Client: My nanobody covers a patch of strands, loops and helices on molybdopterin-guanine dinucleotide biosynthesis protein B from Pontibacillus. What is that surface like?

Target: MREYPFVILQVVGYKNSGKTSVITSLIKALQKEGLKVGTLKHHGHGGEPDKLDHGTDSSRHFDAGAVVSGVEGEGVFQWNVREKSWSLDELLNLYQPLGLDVVLVEGYKSEPYPKWVLLRDDRDVKLLKEVKNIYGIVTSGTISHDSVPCVPREEEETYIRIIKNQIKGELDGK

Starting nanobody: QVQLVESGGGLVQVGGSLRLSCVVSGSSFNIHQMGWYRQAPGKRREMVADINMFGLTEYAGSVKGRFTISRDNAKKTSYLQMNNVKPEDTGVYYCRLGGFSEYWGQGTQVTVSS

The predicted pose of the binder on its target:
Amino acid sequence: MREYPFVILQVVGYKNSGKTSVITSLIKALQKEGLKVGTLKHHGHGGEPDKLDHGTDSSRHFDAGAVVSGVEGEGVFQWNVREKSWSLDELLNLYQPLGLDVVLVEGYKSEPYPKWVLLRDDRDVKLLKEVKNIYGIVTSGTISHDSVPCVPREEEETYIRIIKNQIKGELDGK
Amino acid sequence: QVQLVESGGGLVQVGGSLRLSCVVSGSSFNIHQMGWYRQAPGKRREMVADINMFGLTEYAGSVKGRFTISRDNAKKTSYLQMNNVKPEDTGVYYCRLGGFSEYWGQGTQVTVSS
């Protein structure tokens, strides 16, 4: 596991487990604390992700074969970068010069970073035996553990507070 | 501060057994991921065994079926039971603690002799 100038936390779970909702809530809570937040998501549905710069000149540059195309306006930068494949660590390296405090990673469940696991219910508990470095669990089910928080799915304020405090605790220890 | 202290290393005969222990101490913290790595002279440090809080274990192919990792959460201790050891198991064994930060022990020497 590489060391980065920011805290990395993964949010993992099966389809419709609420990963995007949890990350969105975390962004809001962390930004309220004055922290600079980056995010990264694995596109799990095959093919290239939709381009945010679709229909622009930079999108046309990329479609014509540019390996890298970019566009900036009003302090917002959008770019497309093509490689044969991207590892999570290669993408996190691209984030290093951006002055981030924390990067929230949606998915990439086989990766070894600290993570919260979202279980839709007790049918998903096998995921706990498929991932590493579990810092907490959100579930509608009955699972519990003496050393890791297990928070009901409906108690969003509770698990967002716990995750935020874990991230801040790591930042303060730096 | 977090400290990891390995013990149980030493000299062992081919086919014998050895049990390594790693005690974690320091400020209040949770032990989320524990593991054992090893390094033979002139080689890279390699994963030997790893265990999560729910008992998920992983092993290097070269030790699978011979080594067993376990943990005692109340004692903040990881164990590596090494059975049927081979000469290629010789090396310095390091305890690893995963998390937001990575921590390593000082290492304990294991030497397998014929």

Consultant: It mixes nonpolar and charged groups. The nanobody's CDR1 lies along target residues Asn133 to Tyr135, CDR2 faces Leu128, Lys132 and His145, and CDR3 reaches Val7, Leu9 and Glu170. Numbering is sequential along each chain, not by an antibody scheme. Every structure and binding verdict here comes from computation, not measurement.

Client: Does F54I, in CDR2, leave binding unchanged?

Consultant: No, predicted binding falls sharply. The binder's Phe54 rests in a largely nonpolar pocket formed by the target's Leu128, Ile134, Ile137, His145 and Val148. With isoleucine, the complex cannot be modelled reliably. Branching close to the backbone may fit this pocket poorly.

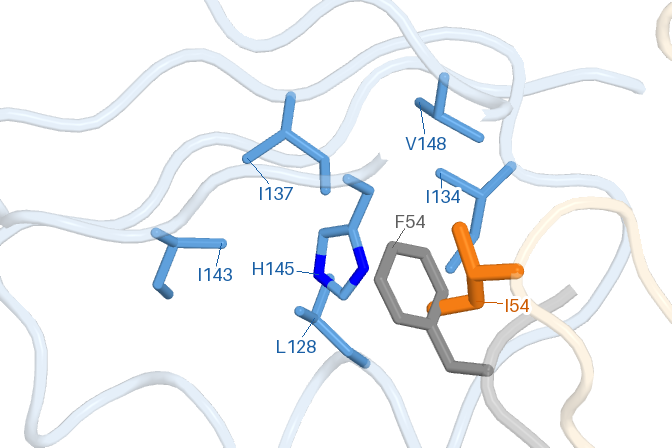
F54I beside target Leu128, Ile134, Ile137 and His145, with the old side chain gray, the new one orange and target residues blue. Here and below, any dashes link polar atoms that lie close in one sampled model; a bond that most other predictions lack is treated as absent in the text.

Client: Could you check whether H32N in CDR1 with G98A in CDR3 gives the target a stronger partner?

Consultant: Yes, a stronger predicted partner, and both substitutions carry forward. Like histidine, the binder's Asn32 hydrogen-bonds to the target's Ile134 backbone and leans on Tyr135. Position 98 still only grazes target Asn133. These contacts neither explain the gain nor single out either substitution.

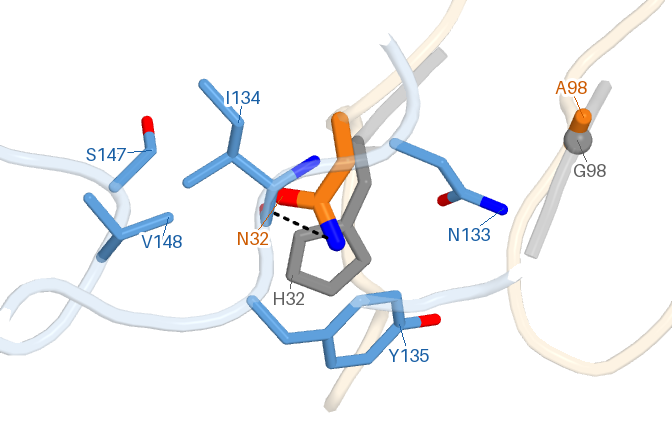
H32N and G98A near target Asn133, Ile134 and Tyr135.

Client: If the F54T variant were made, would it lose grip?

Consultant: Yes, its predicted grip loosens greatly against the best design so far. Threonine trades the ring's pocket contacts for a hydrogen bond to the target's Leu128 backbone, and binder Met53 loses its backbone bond to target His145. A small polar group probably leaves the pocket underfilled.

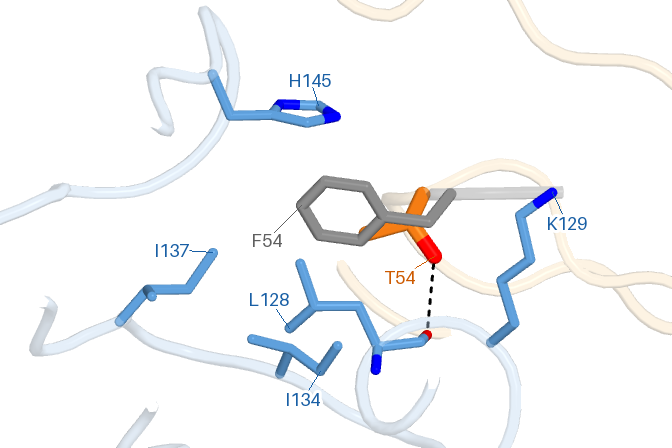
F54T with target Leu128, Ile134, Ile137 and His145.

Client: I'm deciding whether to order L56F, in CDR2. Does it bind better or worse than the best design so far?

Consultant: Better; predicted binding improves, so Phe56 stays. Leucine touches the target's Lys129, Glu130 and Val131. The ring keeps the first two, while binder Gln33 gains contact with target Asn133. A flat ring may suit the carbon portions of those charged side chains.

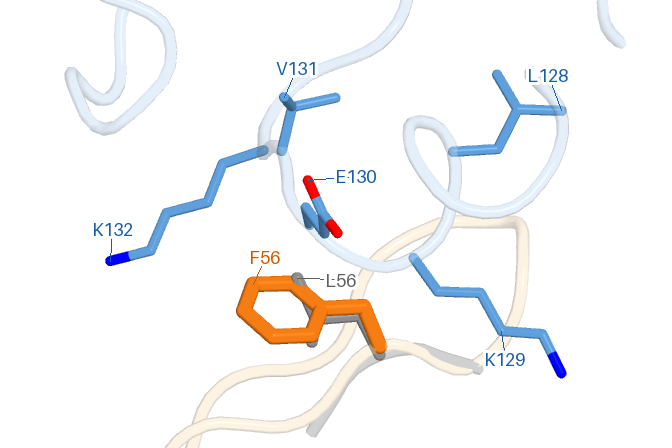
L56F alongside target Lys129, Glu130 and Val131.

Client: Evaluate Q33T in CDR1, F54L and F100W in CDR3 together: better binder, worse or equivalent?

Consultant: A much worse binder, as predicted against the best design so far. Thr33 keeps glutamine's bond to the target's Asn133 backbone but stops packing against Lys132 and Asn133. Leu54 loses target Ile134 and Ile137 while reaching Val148. Trp100 covers the same patch as phenylalanine but drops the backbone bond to target Tyr135. Any of these could contribute.

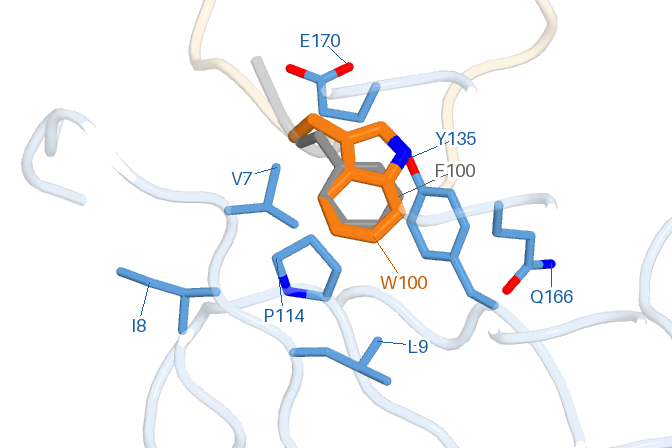
F100W among target Val7, Leu9, Pro114, Tyr135, Gln166 and Glu170.

Client: Do N30D and N32I, both in CDR1, leave binding unchanged?

Consultant: No, predicted binding goes down from the best design so far. Position 30 moves from brushing the target's Tyr135 to resting on Ser147. Ile32 lies against target Asn133, Ile134 and Tyr135, but its side chain cannot make asparagine's hydrogen bond to the Ile134 backbone. That loss is a plausible cause, though the aspartate may share the blame.

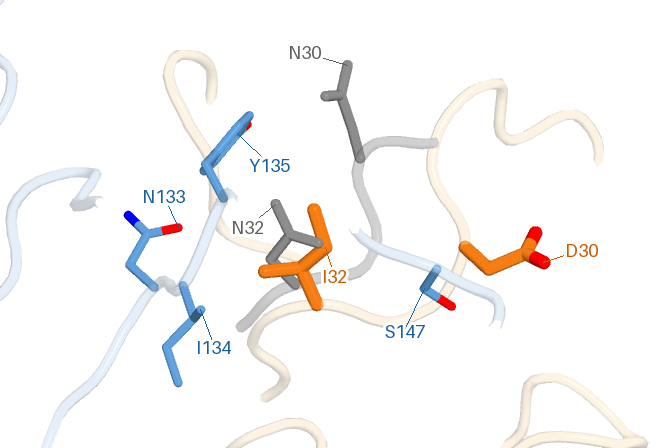
N32I and N30D near target Asn133, Ile134, Tyr135 and Ser147.

Client: Could you check whether Q33Y, F56L and S101D, in CDR1, CDR2 and CDR3 respectively, make a stronger partner than the best design so far?

Consultant: No, a far weaker predicted partner, with no trustworthy bound arrangement. Tyrosine might crowd the target's Lys132 and Asn133, and leucine undoes the earlier gain at 56. The binder's Ser101 hydrogen-bonds to target Glu170, which could repel an aspartate. These effects cannot be separated.

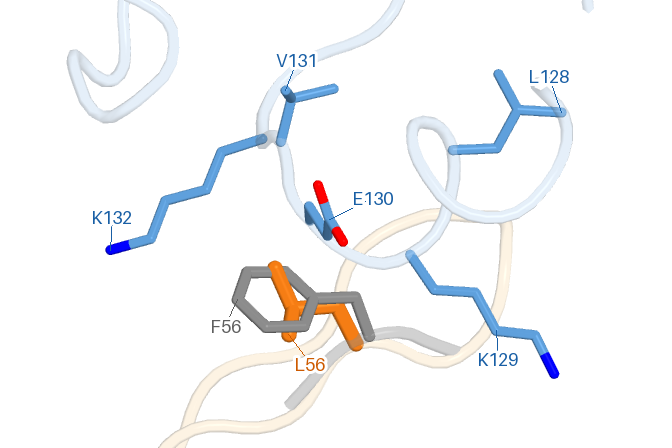
F56L beside target Lys129, Glu130 and Val131.

Client: With N30R, and G99R in CDR3, would the nanobody lose grip?

Consultant: Yes, its predicted grip is much looser than that of the best design so far, and no dependable complex emerges. The binder's Asn30 only skims target Tyr135, whereas Gly99 bonds through its backbone to target Asn133. Arginine may not fit that close approach, but neither substitution appears alone.

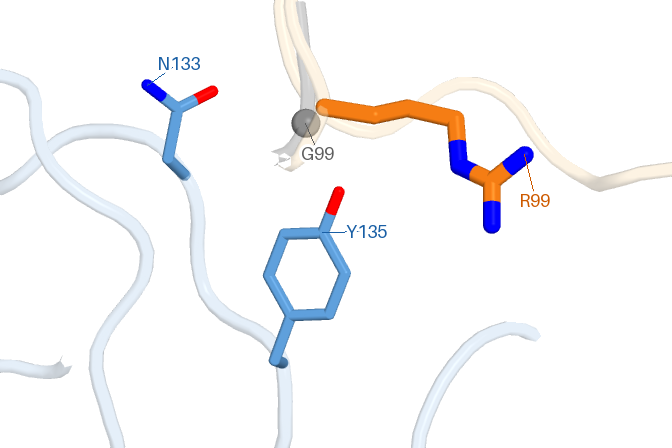
G99R with target Asn133 and Tyr135.

Client: I'm considering ordering Q33T with F54L. Better or worse than the best design so far?

Consultant: Worse; predicted binding drops steeply. Thr33 makes extra hydrogen bonds to the target's Asn133 but gives up the packing on Lys132, and binder Asn32 loses its hold on target Ile134 and Tyr135. Leu54 again misses target Ile137. So this pair does harm even without Trp100, and added hydrogen bonds need not compensate for a disturbed loop.

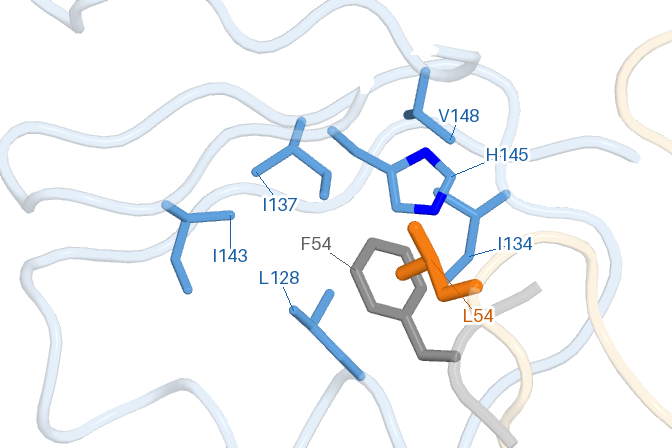
F54L among target Leu128, Ile134, Ile137, His145 and Val148.

Client: Evaluate F54L, A98L and F100W: better, worse or equivalent?

Consultant: A better predicted binder than the best design so far, and all three carry forward. Leu54 retains only the target's Leu128 and His145, while Leu98 reaches target Met1. The larger Trp100 ring keeps phenylalanine's contacts, including the backbone bond to Tyr135, and adds target Ile167. Binder Ser101 also gains a bond to target Glu3. Broader CDR3 coverage may explain the gain. It also casts suspicion on Q33T in the earlier Leu54 designs, without isolating it.

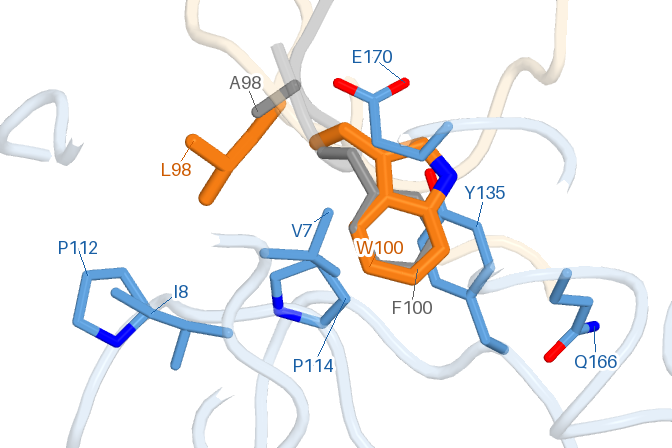
F100W and A98L near target Val7, Pro112, Pro114, Tyr135 and Glu170.

Client: Does L54H leave binding unchanged?

Consultant: No, predicted binding goes far below the best design so far. Histidine touches the target's Leu128 and His145 just as leucine does, so the contacts don't explain it. Burying polar ring nitrogens in an oily pocket may be costly.

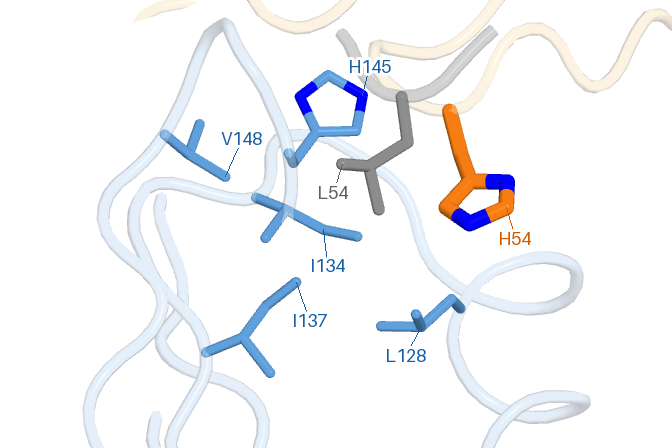
L54H with target Leu128, Ile134, Ile137 and His145.

Client: Could you check whether N30S makes a stronger partner than the best design so far?

Consultant: No, a roughly equivalent one in the predictions, so Asn30 remains. Asparagine rests on the target's Tyr135, while serine just brushes Ser147. That Tyr135 contact seems dispensable.

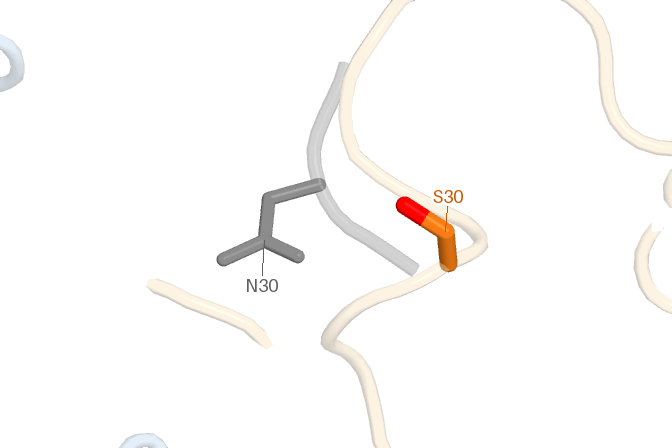
N30S with the old binder laid onto the new pose, and no target residue close enough to be drawn.

Client: If M53V were made in CDR2, would the nanobody lose grip?

Consultant: No, its predicted grip tightens, making this the best design so far. Valine keeps methionine's packing on the target's Ser147 and Val148 but lacks the backbone bond to His145. The contacts alone don't account for the gain; perhaps a compact side chain loses less freedom on binding.

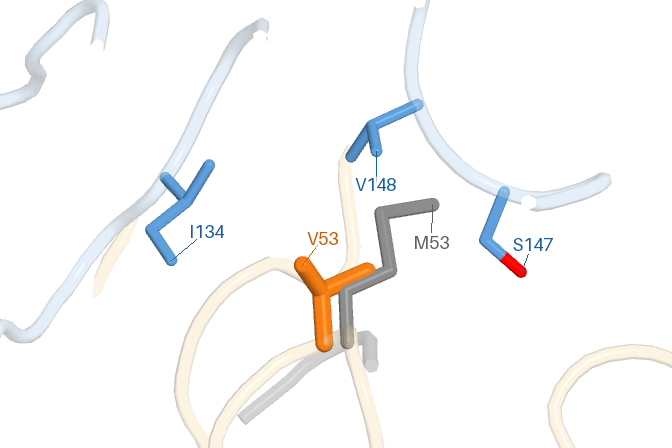
M53V beside target Ser147 and Val148.

Client: I'm weighing an order for L54F. Does it bind better or worse than the best design so far?

Consultant: Neither; predicted binding is about the same, and leucine stays. Leu54 now reaches the target's Leu128, Ile134, Ile137 and His145, and phenylalanine only adds Ile143. Either appears to fill the pocket adequately.

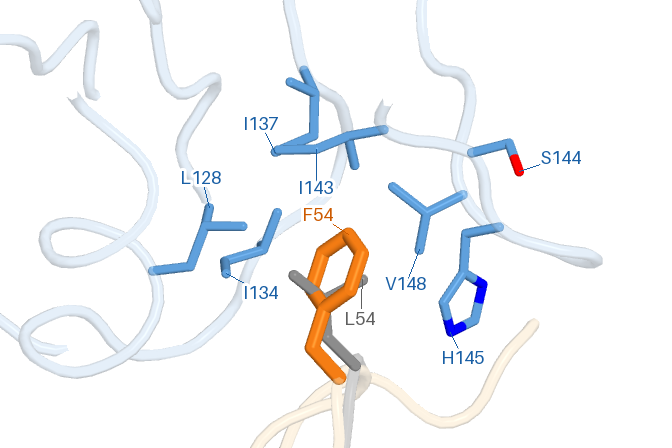
L54F among target Leu128, Ile134, Ile137, Ile143 and His145.

Client: Evaluate N30F: better, worse or equivalent?

Consultant: Equivalent to the best design so far in predicted binding, so it is not kept. The binder's Asn30 has no consistent target contact in this design. Phenylalanine settles against target Tyr135 without evident benefit, suggesting a peripheral position.

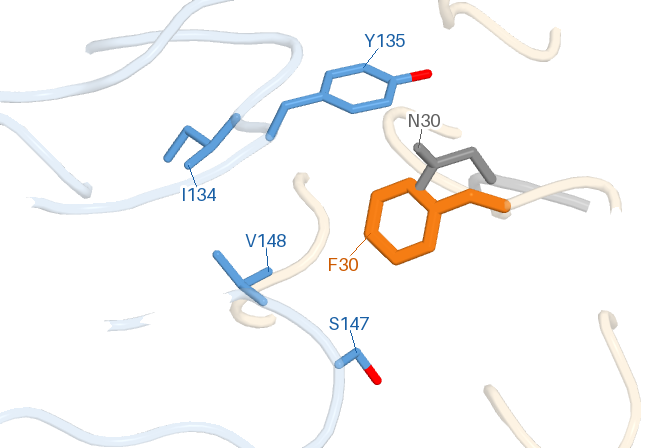
N30F near target Ile134, Tyr135, Ser147 and Val148.

Client: Which design is best overall?

Consultant: The one carrying H32N, M53V, F54L, L56F, G98L and F100W. It is predicted to bind far better than the starting nanobody, with a confidently modelled interface.

Its sequence: QVQLVESGGGLVQVGGSLRLSCVVSGSSFNINQMGWYRQAPGKRREMVADINVLGFTEYAGSVKGRFTISRDNAKKTSYLQMNNVKPEDTGVYYCRLLGWSEYWGQGTQVTVSS

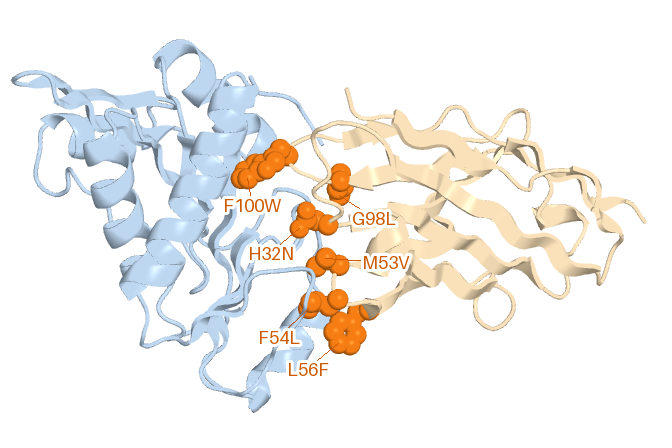
The whole final complex, with the target pale blue, the binder pale orange and side chains that differ from the start as orange spheres.

Client: What does this target want from a binder?

Consultant: The predictions favor nonpolar anchors on either side of a hydrogen-bonded center. In CDR2, that means leucine or phenylalanine at 54 for the target's Leu128 pocket, valine at 53 against Ser147 and Val148, and phenylalanine at 56 against Lys129. In CDR3, Leu98 and Trp100 are favored as a pair, with the ring covering the target's Val7, Leu9, Pro114 and Tyr135.

Between them, the favored design keeps Asn32, Gln33 and Gly99 hydrogen-bonded to the target's Asn133 and Ile134, and Asp50 in a salt bridge with Lys132. Position 30 accepts asparagine, serine or phenylalanine.

The predictions most clearly disfavor isoleucine, threonine and histidine at 54. Replacing Gln33, or introducing Ile32, Arg99 or Asp101, also looks risky, though those substitutions appear only in combinations.